# Replacements in an antibody Fv modelled against a spore coat protein U domain

## The starting design

The starting design was an antibody Fv set against strands and loops of a spore coat protein U domain-containing protein from Pleomorphomonas. All structures and binding effects described here were inferred by computation, not observed.

Target sequence: MRSLIAAAVLLQVITSAYAENLTYDLKSGQTVSELMYIRLENCVAYGQYRTKVLKQPAHGKLVIRSETFVNMVPPCDGRKFVGTRLSYTAAKGFRGTDRLSVSLGYPIDSSGMQYSYTTYDVTLNVH

Starting Fv: VH: EVQLQQSGAELVRPGASVKLSCTTSGFDIEDLEVHWVKQRPEQGLEWIGRLRVYNRNLKYDPKFQGKATITVDTSSNTAYLHLSSLTSEDTAVYYCDGIDLKYGGEYWGPGTSVTVSS VL: DIVMTQSPSSLTVTTGEKVTMTCKSSQSRIEIIGGGPELTWYQQKPGQSPKLLIYWVSYRDSGVPDRFTGSGSGTDFTLSISGVQAEDLAVYYCQNKTFTTVTFGAGTKLELK

Computed backbone of the complex, before any changes:
């Protein structure tokens, strides 16, 4: 049963893909960011996101970096994690709409063999 | 003490607009993800949308796209819900729900009653 | 996108009984992203605002009695109350929260005989 369950979940991850839309409002030259990390219920870190830029911004710069931080939010407050920070900086002087797309994958089992992927289509309204 | 305070009850006519407020005391609204939730009389909870204040990330439930607008004034520690083109379907209690992204915790306001009648 | 189905819609029980209610998501997108709660239970007593009960599937909020237990995984989640008390009269809502969206269940109303 366990070996059959693992095989079925592998096939499901290959076909699992989701799309989400995000909107950010920022000023010209400003940076906005998200820090994303993966943890298990027992506050054990569980890998990092697999990231892929699907569409680069036209009027700003997207930077994706690993970041170690201390979580301050219960129940894992005081614990260190390694997260993924996605940062966008609008070009100085640009005002209008910029767009980018990223794919983020996270593991859905303890083996690290199965991932769920979400595409984030990001709209940045620069003022 | 950390609290969310909401503006008082509103009685409005169909077709009008209303702007509801949610003010923090005891902490900085920049630390919050502010959610707005609708509850019609004797009905369940409906998520309207949220604003992650520090980076101005907005998301609305598609049902409320065009109906609701969420804004914030950080200098006054106040988030707003603007509802437009009101109908009887908009008669409800509107809650703000603040999630503290820095230190944790979730804080619900007392709700604002909006009654739309002709 | 995601539908949260709670059952039963209502329960009538005697104090001291064990109560179990369920919450099922239409998709297995219940996940922990960005450190926020993914599956949450709220208690709403008559005339009051909702109150956080359980977050991240199984963590009790501060001050929540031990008789409340959250469990589940995948698409199936359960709230149990061992030894129901008169003060537990409320509607219980589950909530799925992803990085982008929030969905409430329709609620389970708990009544006392």

Residues are numbered sequentially along each chain, without an antibody numbering scheme.

Heavy-chain CDR-H2 ran alongside the target strand spanning Glu20 to Asp25. Its Asn57, Leu58 and Lys59 hydrogen-bonded to the backbone of that strand, while its Arg52 and Asn55 engaged target Glu34. Light-chain Phe99 lay among target Leu22, Glu34, Met36 and Tyr120, and light-chain Tyr55, Trp56 and Tyr59 gathered around target Pro75.

## Heavy-chain p.Asn57Tyr

Heavy-chain Asn57 hydrogen-bonded to the backbone of target Thr23 and rested against Tyr24. In the prediction, the p.Asn57Tyr mutant seemed to bind about as strongly as the starting design, which remained the running best.

The tyrosine lay against target Leu22 and Tyr24 but lacked the hydrogen bond. Heavy-chain Asn55 and Arg56 also lost contact with target Tyr24 and Asp25, respectively, so gains and losses may have cancelled.

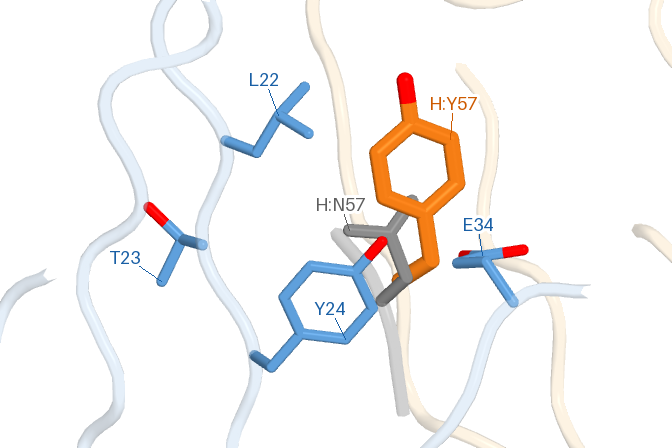
Heavy-chain p.Asn57Tyr, with the old side chain in gray, the new one in orange, and target Leu22, Thr23, Tyr24 and Glu34 in blue. Only one of the repeated predictions is pictured each time, with dashes for its possible hydrogen bonds; the discussion ignores those that don't recur across predictions.

## Heavy-chain p.Arg56Gly

Heavy-chain Arg56, in CDR-H2, leaned on target Asp25 without forming a salt bridge. With p.Arg56Gly, predicted binding improved relative to the running best, and the replacement was carried forward.

The glycine formed a main-chain hydrogen bond with the backbone of target Asp25. Glycine can adopt conformations that are costly for other residues, and this freedom probably let the loop pair more closely with the strand.

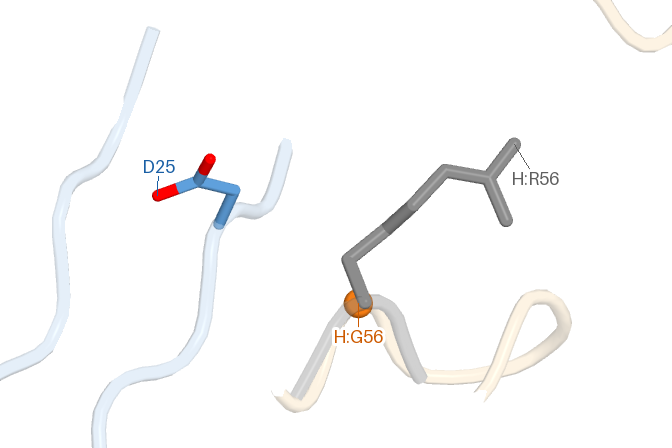
Heavy-chain p.Arg56Gly beside target Asp25.

## Heavy-chain p.Asn55Phe + light-chain p.Ile33Val

Heavy-chain Asn55 sat against target Tyr24 and Val32 and hydrogen-bonded to Glu34 and the Ser33 backbone. Light-chain Ile33, in CDR-L1, touched target Met36. When p.Asn55Phe + p.Ile33Val was introduced, computed binding suffered greatly, and the pair was discarded.

The mutant could not be placed reliably on the target, leaving its contacts unknown. Phenylalanine is bulkier than asparagine and cannot make its side-chain hydrogen bonds, which offers a plausible cause, but neither replacement was tested alone.

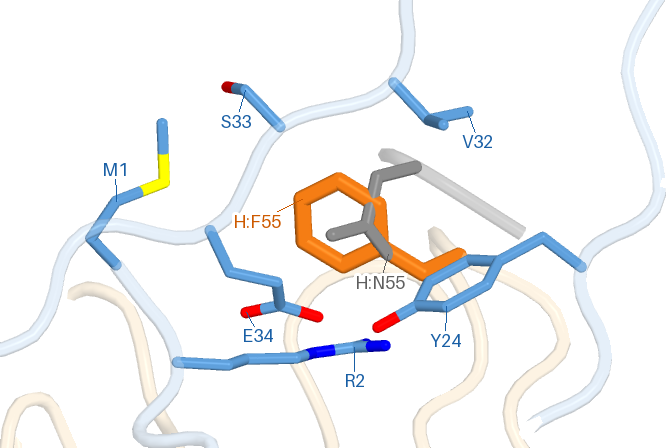
Heavy-chain p.Asn55Phe, with target residues including Tyr24, Val32, Ser33 and Glu34.

## Light-chain p.Trp56Ser

Light-chain Trp56, in CDR-L2, covered target Arg39, Pro75 and Cys76. Compared with the running best, p.Trp56Ser produced roughly equivalent modelled binding and was not retained.

The serine only grazed target Arg39 and Pro75. Light-chain Ile33 left target Met36, while heavy-chain Tyr103 reached target Met72. Either that new contact compensated, or the indole contributed less than its size suggested.

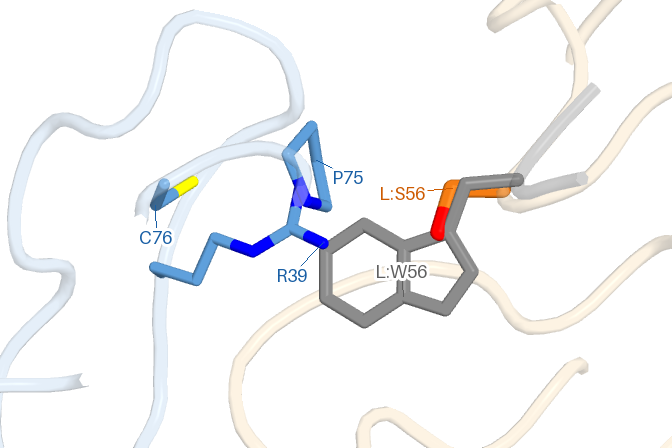
Light-chain p.Trp56Ser with target Arg39, Pro75 and Cys76.

## Heavy-chain p.Gly104Asn

Heavy-chain Gly104, in CDR-H3, made only glancing contact with target Val73 and Pro74. The p.Gly104Asn mutant was predicted to bind far less strongly than the running best, so glycine stayed.

The asparagine met target Val73 and hydrogen-bonded to the Pro74 backbone, while heavy-chain Asn55 lost target Val32. These contacts did not explain so large a decline. The loop may have needed the small size or flexibility of glycine.

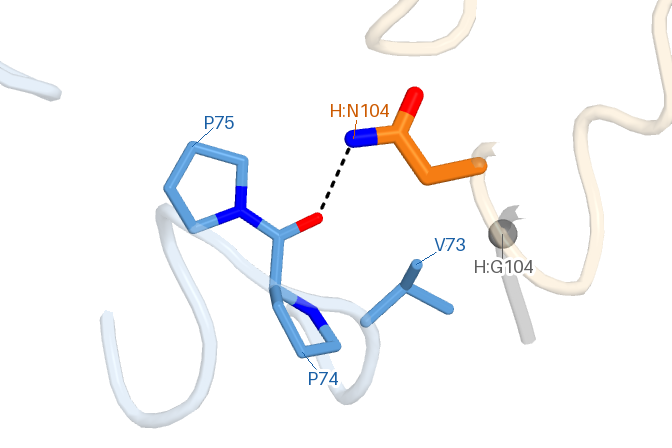
Heavy-chain p.Gly104Asn near target Val73, Pro74 and Pro75.

## Heavy-chain p.Leu58Lys + light-chain p.Ile33Gln

Heavy-chain Leu58, in CDR-H2, paired its backbone with that of target Thr23, and light-chain Ile33 rested on target Met36. For p.Leu58Lys + p.Ile33Gln, predicted binding improved, and the double mutant became the running best.

The lysine kept the backbone pairing and added a salt bridge to target Asp25. The glutamine hydrogen-bonded to the backbone of target Leu35, and heavy-chain Tyr103 gained contact with target Met72. A positive charge beside the acidic strand residue was a plausible benefit, although this mutant alone could not apportion the credit.

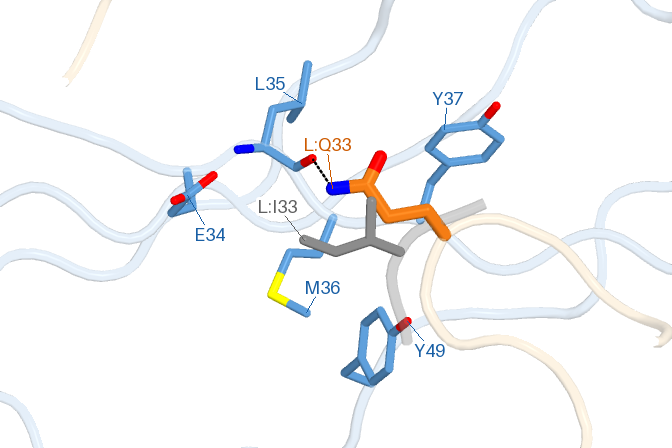
Light-chain p.Ile33Gln with target Glu34, Leu35, Met36, Tyr37 and Tyr49.

## Light-chain p.Ile30Phe

Light-chain Ile30, in CDR-L1, lay against target Tyr106. In the case of p.Ile30Phe, computed binding was essentially unaffected, and the running best stood.

The phenylalanine only brushed target Tyr106. That the contact could weaken at no evident cost suggested it was peripheral.

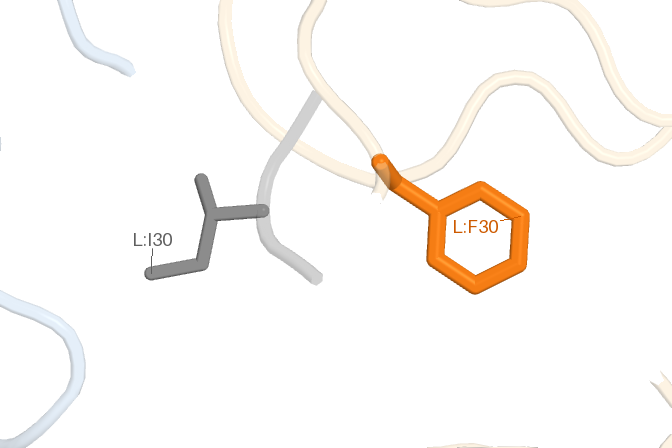
Light-chain p.Ile30Phe, with the old binder superposed on the new pose and no target residue near enough to draw.

## Heavy-chain p.Lys58Ala + light-chain p.Thr100Ser

Heavy-chain Lys58 held target Thr23 through the backbone and Asp25 through its charge. Light-chain Thr100, in CDR-L3, touched target Glu20 and Leu22. Against the running best, p.Lys58Ala + p.Thr100Ser produced much looser predicted binding and was dropped.

The alanine preserved the backbone bond but not the salt bridge. New hydrogen bonds, from the serine to target Glu20 and from light-chain Tyr59 to the target Glu41 backbone, did not make up the difference. Loss of the charge was a likely cause, though the serine may have shared responsibility.

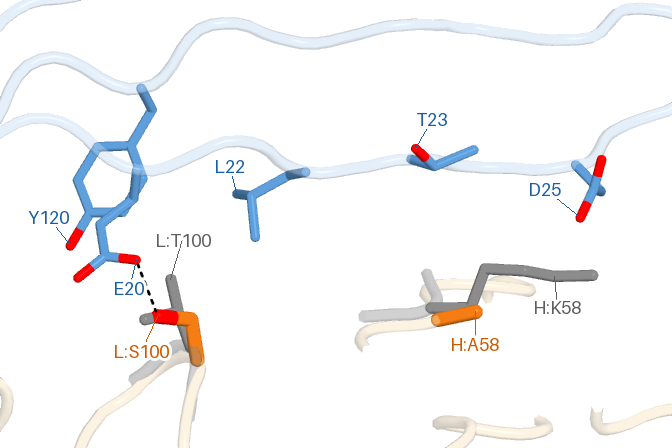
Heavy-chain p.Lys58Ala + light-chain p.Thr100Ser with target Glu20, Leu22, Thr23, Asp25 and Tyr120.

## Light-chain p.Gln33Ile

Light-chain Gln33 hydrogen-bonded to the target Leu35 backbone, and p.Gln33Ile restored the starting residue. As modelled, this mutant seemed to bind about as strongly as the running best, which kept its glutamine.

The isoleucine settled against target Met36 and Tyr49, while light-chain Thr100 lost target Leu22. Since heavy-chain Lys58 was still present, this reversion pointed to the lysine as the main source of the earlier joint gain.

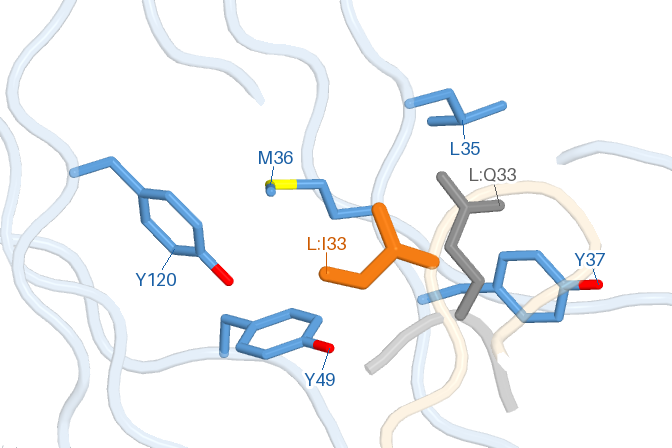
Light-chain p.Gln33Ile among target Leu35, Met36, Tyr37, Tyr49 and Tyr120.

## Light-chain p.Ile32Val

Light-chain Ile32, in CDR-L1, contacted target Met36 and Tyr49, and its backbone hydrogen-bonded to the latter. With p.Ile32Val, predicted binding persisted nearly unchanged, and isoleucine was retained.

The shorter valine scarcely reached target Tyr49, and heavy-chain Tyr103 parted from target Met72. Apparently none of these contacts was decisive.

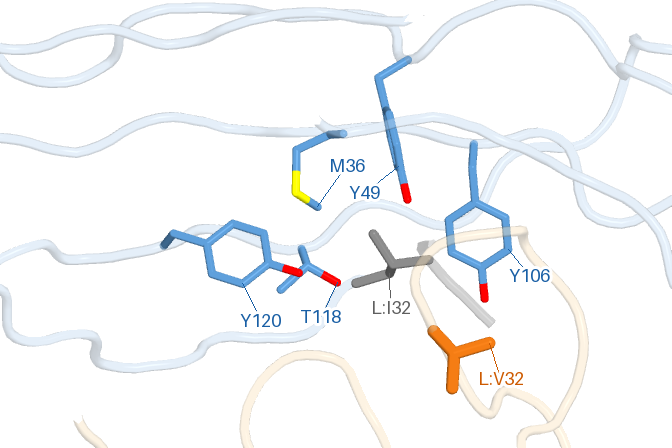
Light-chain p.Ile32Val with target Met36, Tyr49, Tyr106, Thr118 and Tyr120.

## Heavy-chain p.Asn57Tyr alongside Gly56 and Lys58

Heavy-chain Asn57, now flanked by glycine and lysine, still bonded to the target Thr23 backbone and touched Tyr24. When p.Asn57Tyr was made in this background, computed binding improved, and the mutant became the running best.

The ring again lay on target Leu22 and Tyr24, a surface suited to an aromatic side chain. Light-chain Tyr59 gained a hydrogen bond to the target Glu41 backbone, and light-chain Thr100 lost target Leu22. This time heavy-chain Asn55 kept its contact with target Tyr24. The new neighbours, both bonded to target Asp25, may have steadied the loop enough for a previously neutral replacement to help.

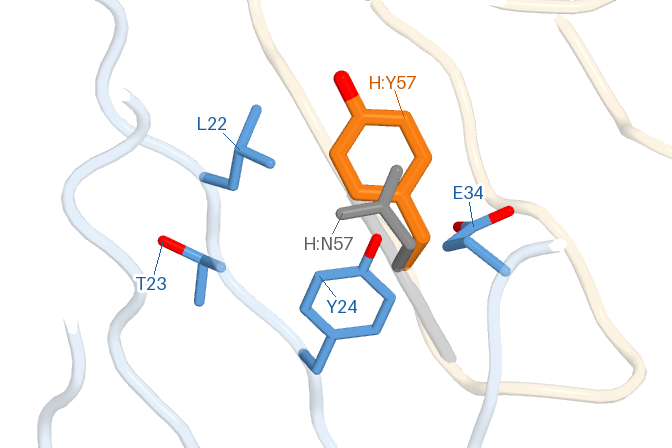
Heavy-chain p.Asn57Tyr beside target Leu22, Thr23, Tyr24 and Glu34.

## Heavy-chain p.Gly56Ser

Heavy-chain Gly56 shared a main-chain hydrogen bond with target Asp25. Compared with the running best, p.Gly56Ser produced looser modelled binding and was set aside.

The serine touched target Asp25 and bonded to its backbone, but heavy-chain Asn55 lost target Val32 and light-chain Tyr59 lost its bond to target Glu41. Glycine had now outperformed both arginine and serine, suggesting that even a small side chain here disturbed the seating of the loop.

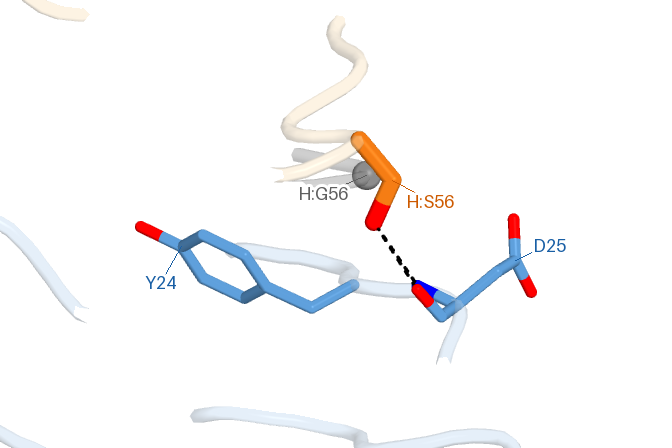
Heavy-chain p.Gly56Ser with target Tyr24 and Asp25.

## Heavy-chain p.Tyr54Asp

Heavy-chain Tyr54, in CDR-H2, skimmed target Gln30, Ser33 and Glu34. The p.Tyr54Asp mutant was predicted to bind about as strongly as the running best and was not adopted.

The backbone of the aspartate hydrogen-bonded to target Gln30, while light-chain Gly34 lost its bond to target Arg39. Tolerance of such different chemistry implied that this side chain mattered little.

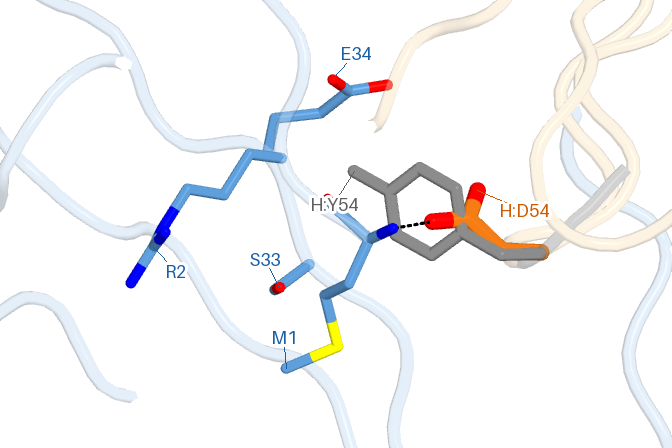
Heavy-chain p.Tyr54Asp with target Met1, Arg2, Ser33 and Glu34.

## Light-chain p.Gly35Tyr

Light-chain Gly35, in CDR-L1, lay just within reach of target Tyr37, Ile38 and Arg39. For p.Gly35Tyr, computed binding remained about level with the running best, so glycine stayed.

The tyrosine made only marginal contact with target Arg39, and light-chain Phe99 lost target Met36. The added ring apparently found no surface against which to bury itself.

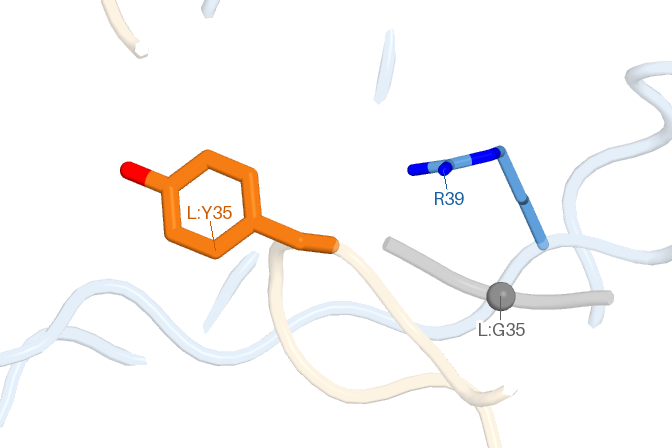
Light-chain p.Gly35Tyr near target Arg39, with the old binder superposed on the new pose.

## Heavy-chain p.Tyr57Glu

Heavy-chain Tyr57 rested across target Leu22 and Tyr24. With p.Tyr57Glu, predicted binding suffered, and tyrosine was kept.

The glutamate reached the same residues, but light-chain Gly34 lost its bond to target Arg39 and light-chain Tyr55 left target Pro74. A carboxylate is costly to strip of water and probably suited this largely nonpolar patch less well than a ring did.

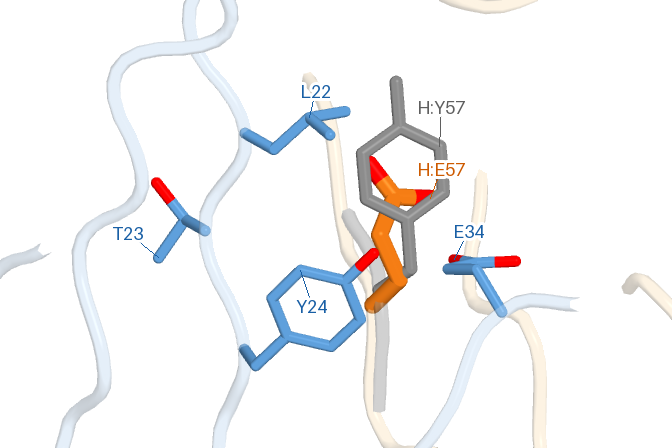
Heavy-chain p.Tyr57Glu with target Leu22, Thr23, Tyr24 and Glu34.

## Light-chain p.Gly36Arg

Light-chain Gly36, in CDR-L1, paired its backbone with that of target Arg39. Compared with the running best, p.Gly36Arg produced about equivalent predicted binding and was not carried forward.

The arginine made no persistent contact with the target, so the backbone bond appeared dispensable.

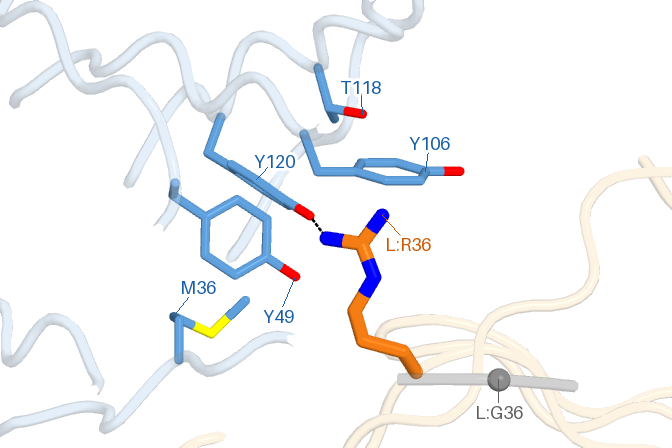
Light-chain p.Gly36Arg with target Met36, Tyr49, Tyr106, Thr118 and Tyr120, the old binder superposed on the new pose.

## The resulting design

The best design overall carried heavy-chain p.Arg56Gly + p.Asn57Tyr + p.Leu58Lys and light-chain p.Ile33Gln. It was predicted to bind far better than the starting design, and its interface was modelled with confidence.

Final Fv: VH: EVQLQQSGAELVRPGASVKLSCTTSGFDIEDLEVHWVKQRPEQGLEWIGRLRVYNGYKKYDPKFQGKATITVDTSSNTAYLHLSSLTSEDTAVYYCDGIDLKYGGEYWGPGTSVTVSS VL: DIVMTQSPSSLTVTTGEKVTMTCKSSQSRIEIQGGGPELTWYQQKPGQSPKLLIYWVSYRDSGVPDRFTGSGSGTDFTLSISGVQAEDLAVYYCQNKTFTTVTFGAGTKLELK

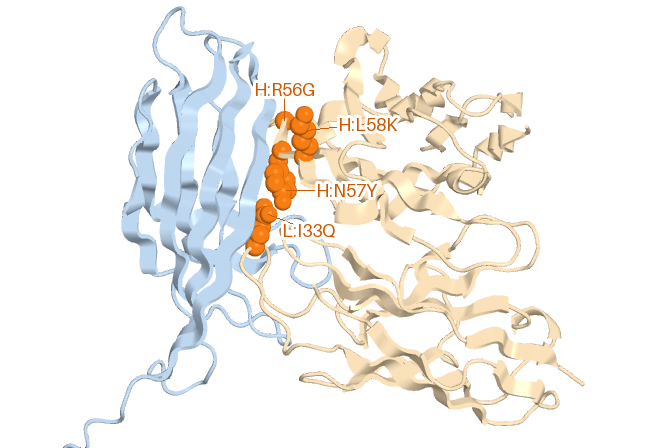
The whole final complex, with the target in pale blue, the binder in pale orange, and side chains that differ from the start as orange spheres.

## What the predictions favored

The predictions favored a CDR-H2 closely matched to the target strand from Asn21 to Asp25. On the heavy chain, this meant glycine at 56 for backbone pairing, tyrosine at 57 over target Leu22 and Tyr24, and lysine at 58 opposite target Asp25. The tyrosine helped only once the other replacements were in place. Heavy-chain Arg52 and Lys59 and light-chain Tyr55, Tyr59 and Phe99 lined both the starting and final interfaces, but were never varied.

The predictions disfavored arginine or serine at heavy-chain 56, glutamate at 57 and asparagine in place of Gly104. They also argued for keeping the small polar side chain of heavy-chain Asn55 and the charge of Lys58, although each was removed only in a double mutant. The single replacements in CDR-L1, at light-chain Trp56 and at heavy-chain Tyr54 made little difference. Predicted binding thus appeared to gain most from a well-paired CDR-H2 backbone, an aromatic ring on the nonpolar patch and a positive charge facing target Asp25.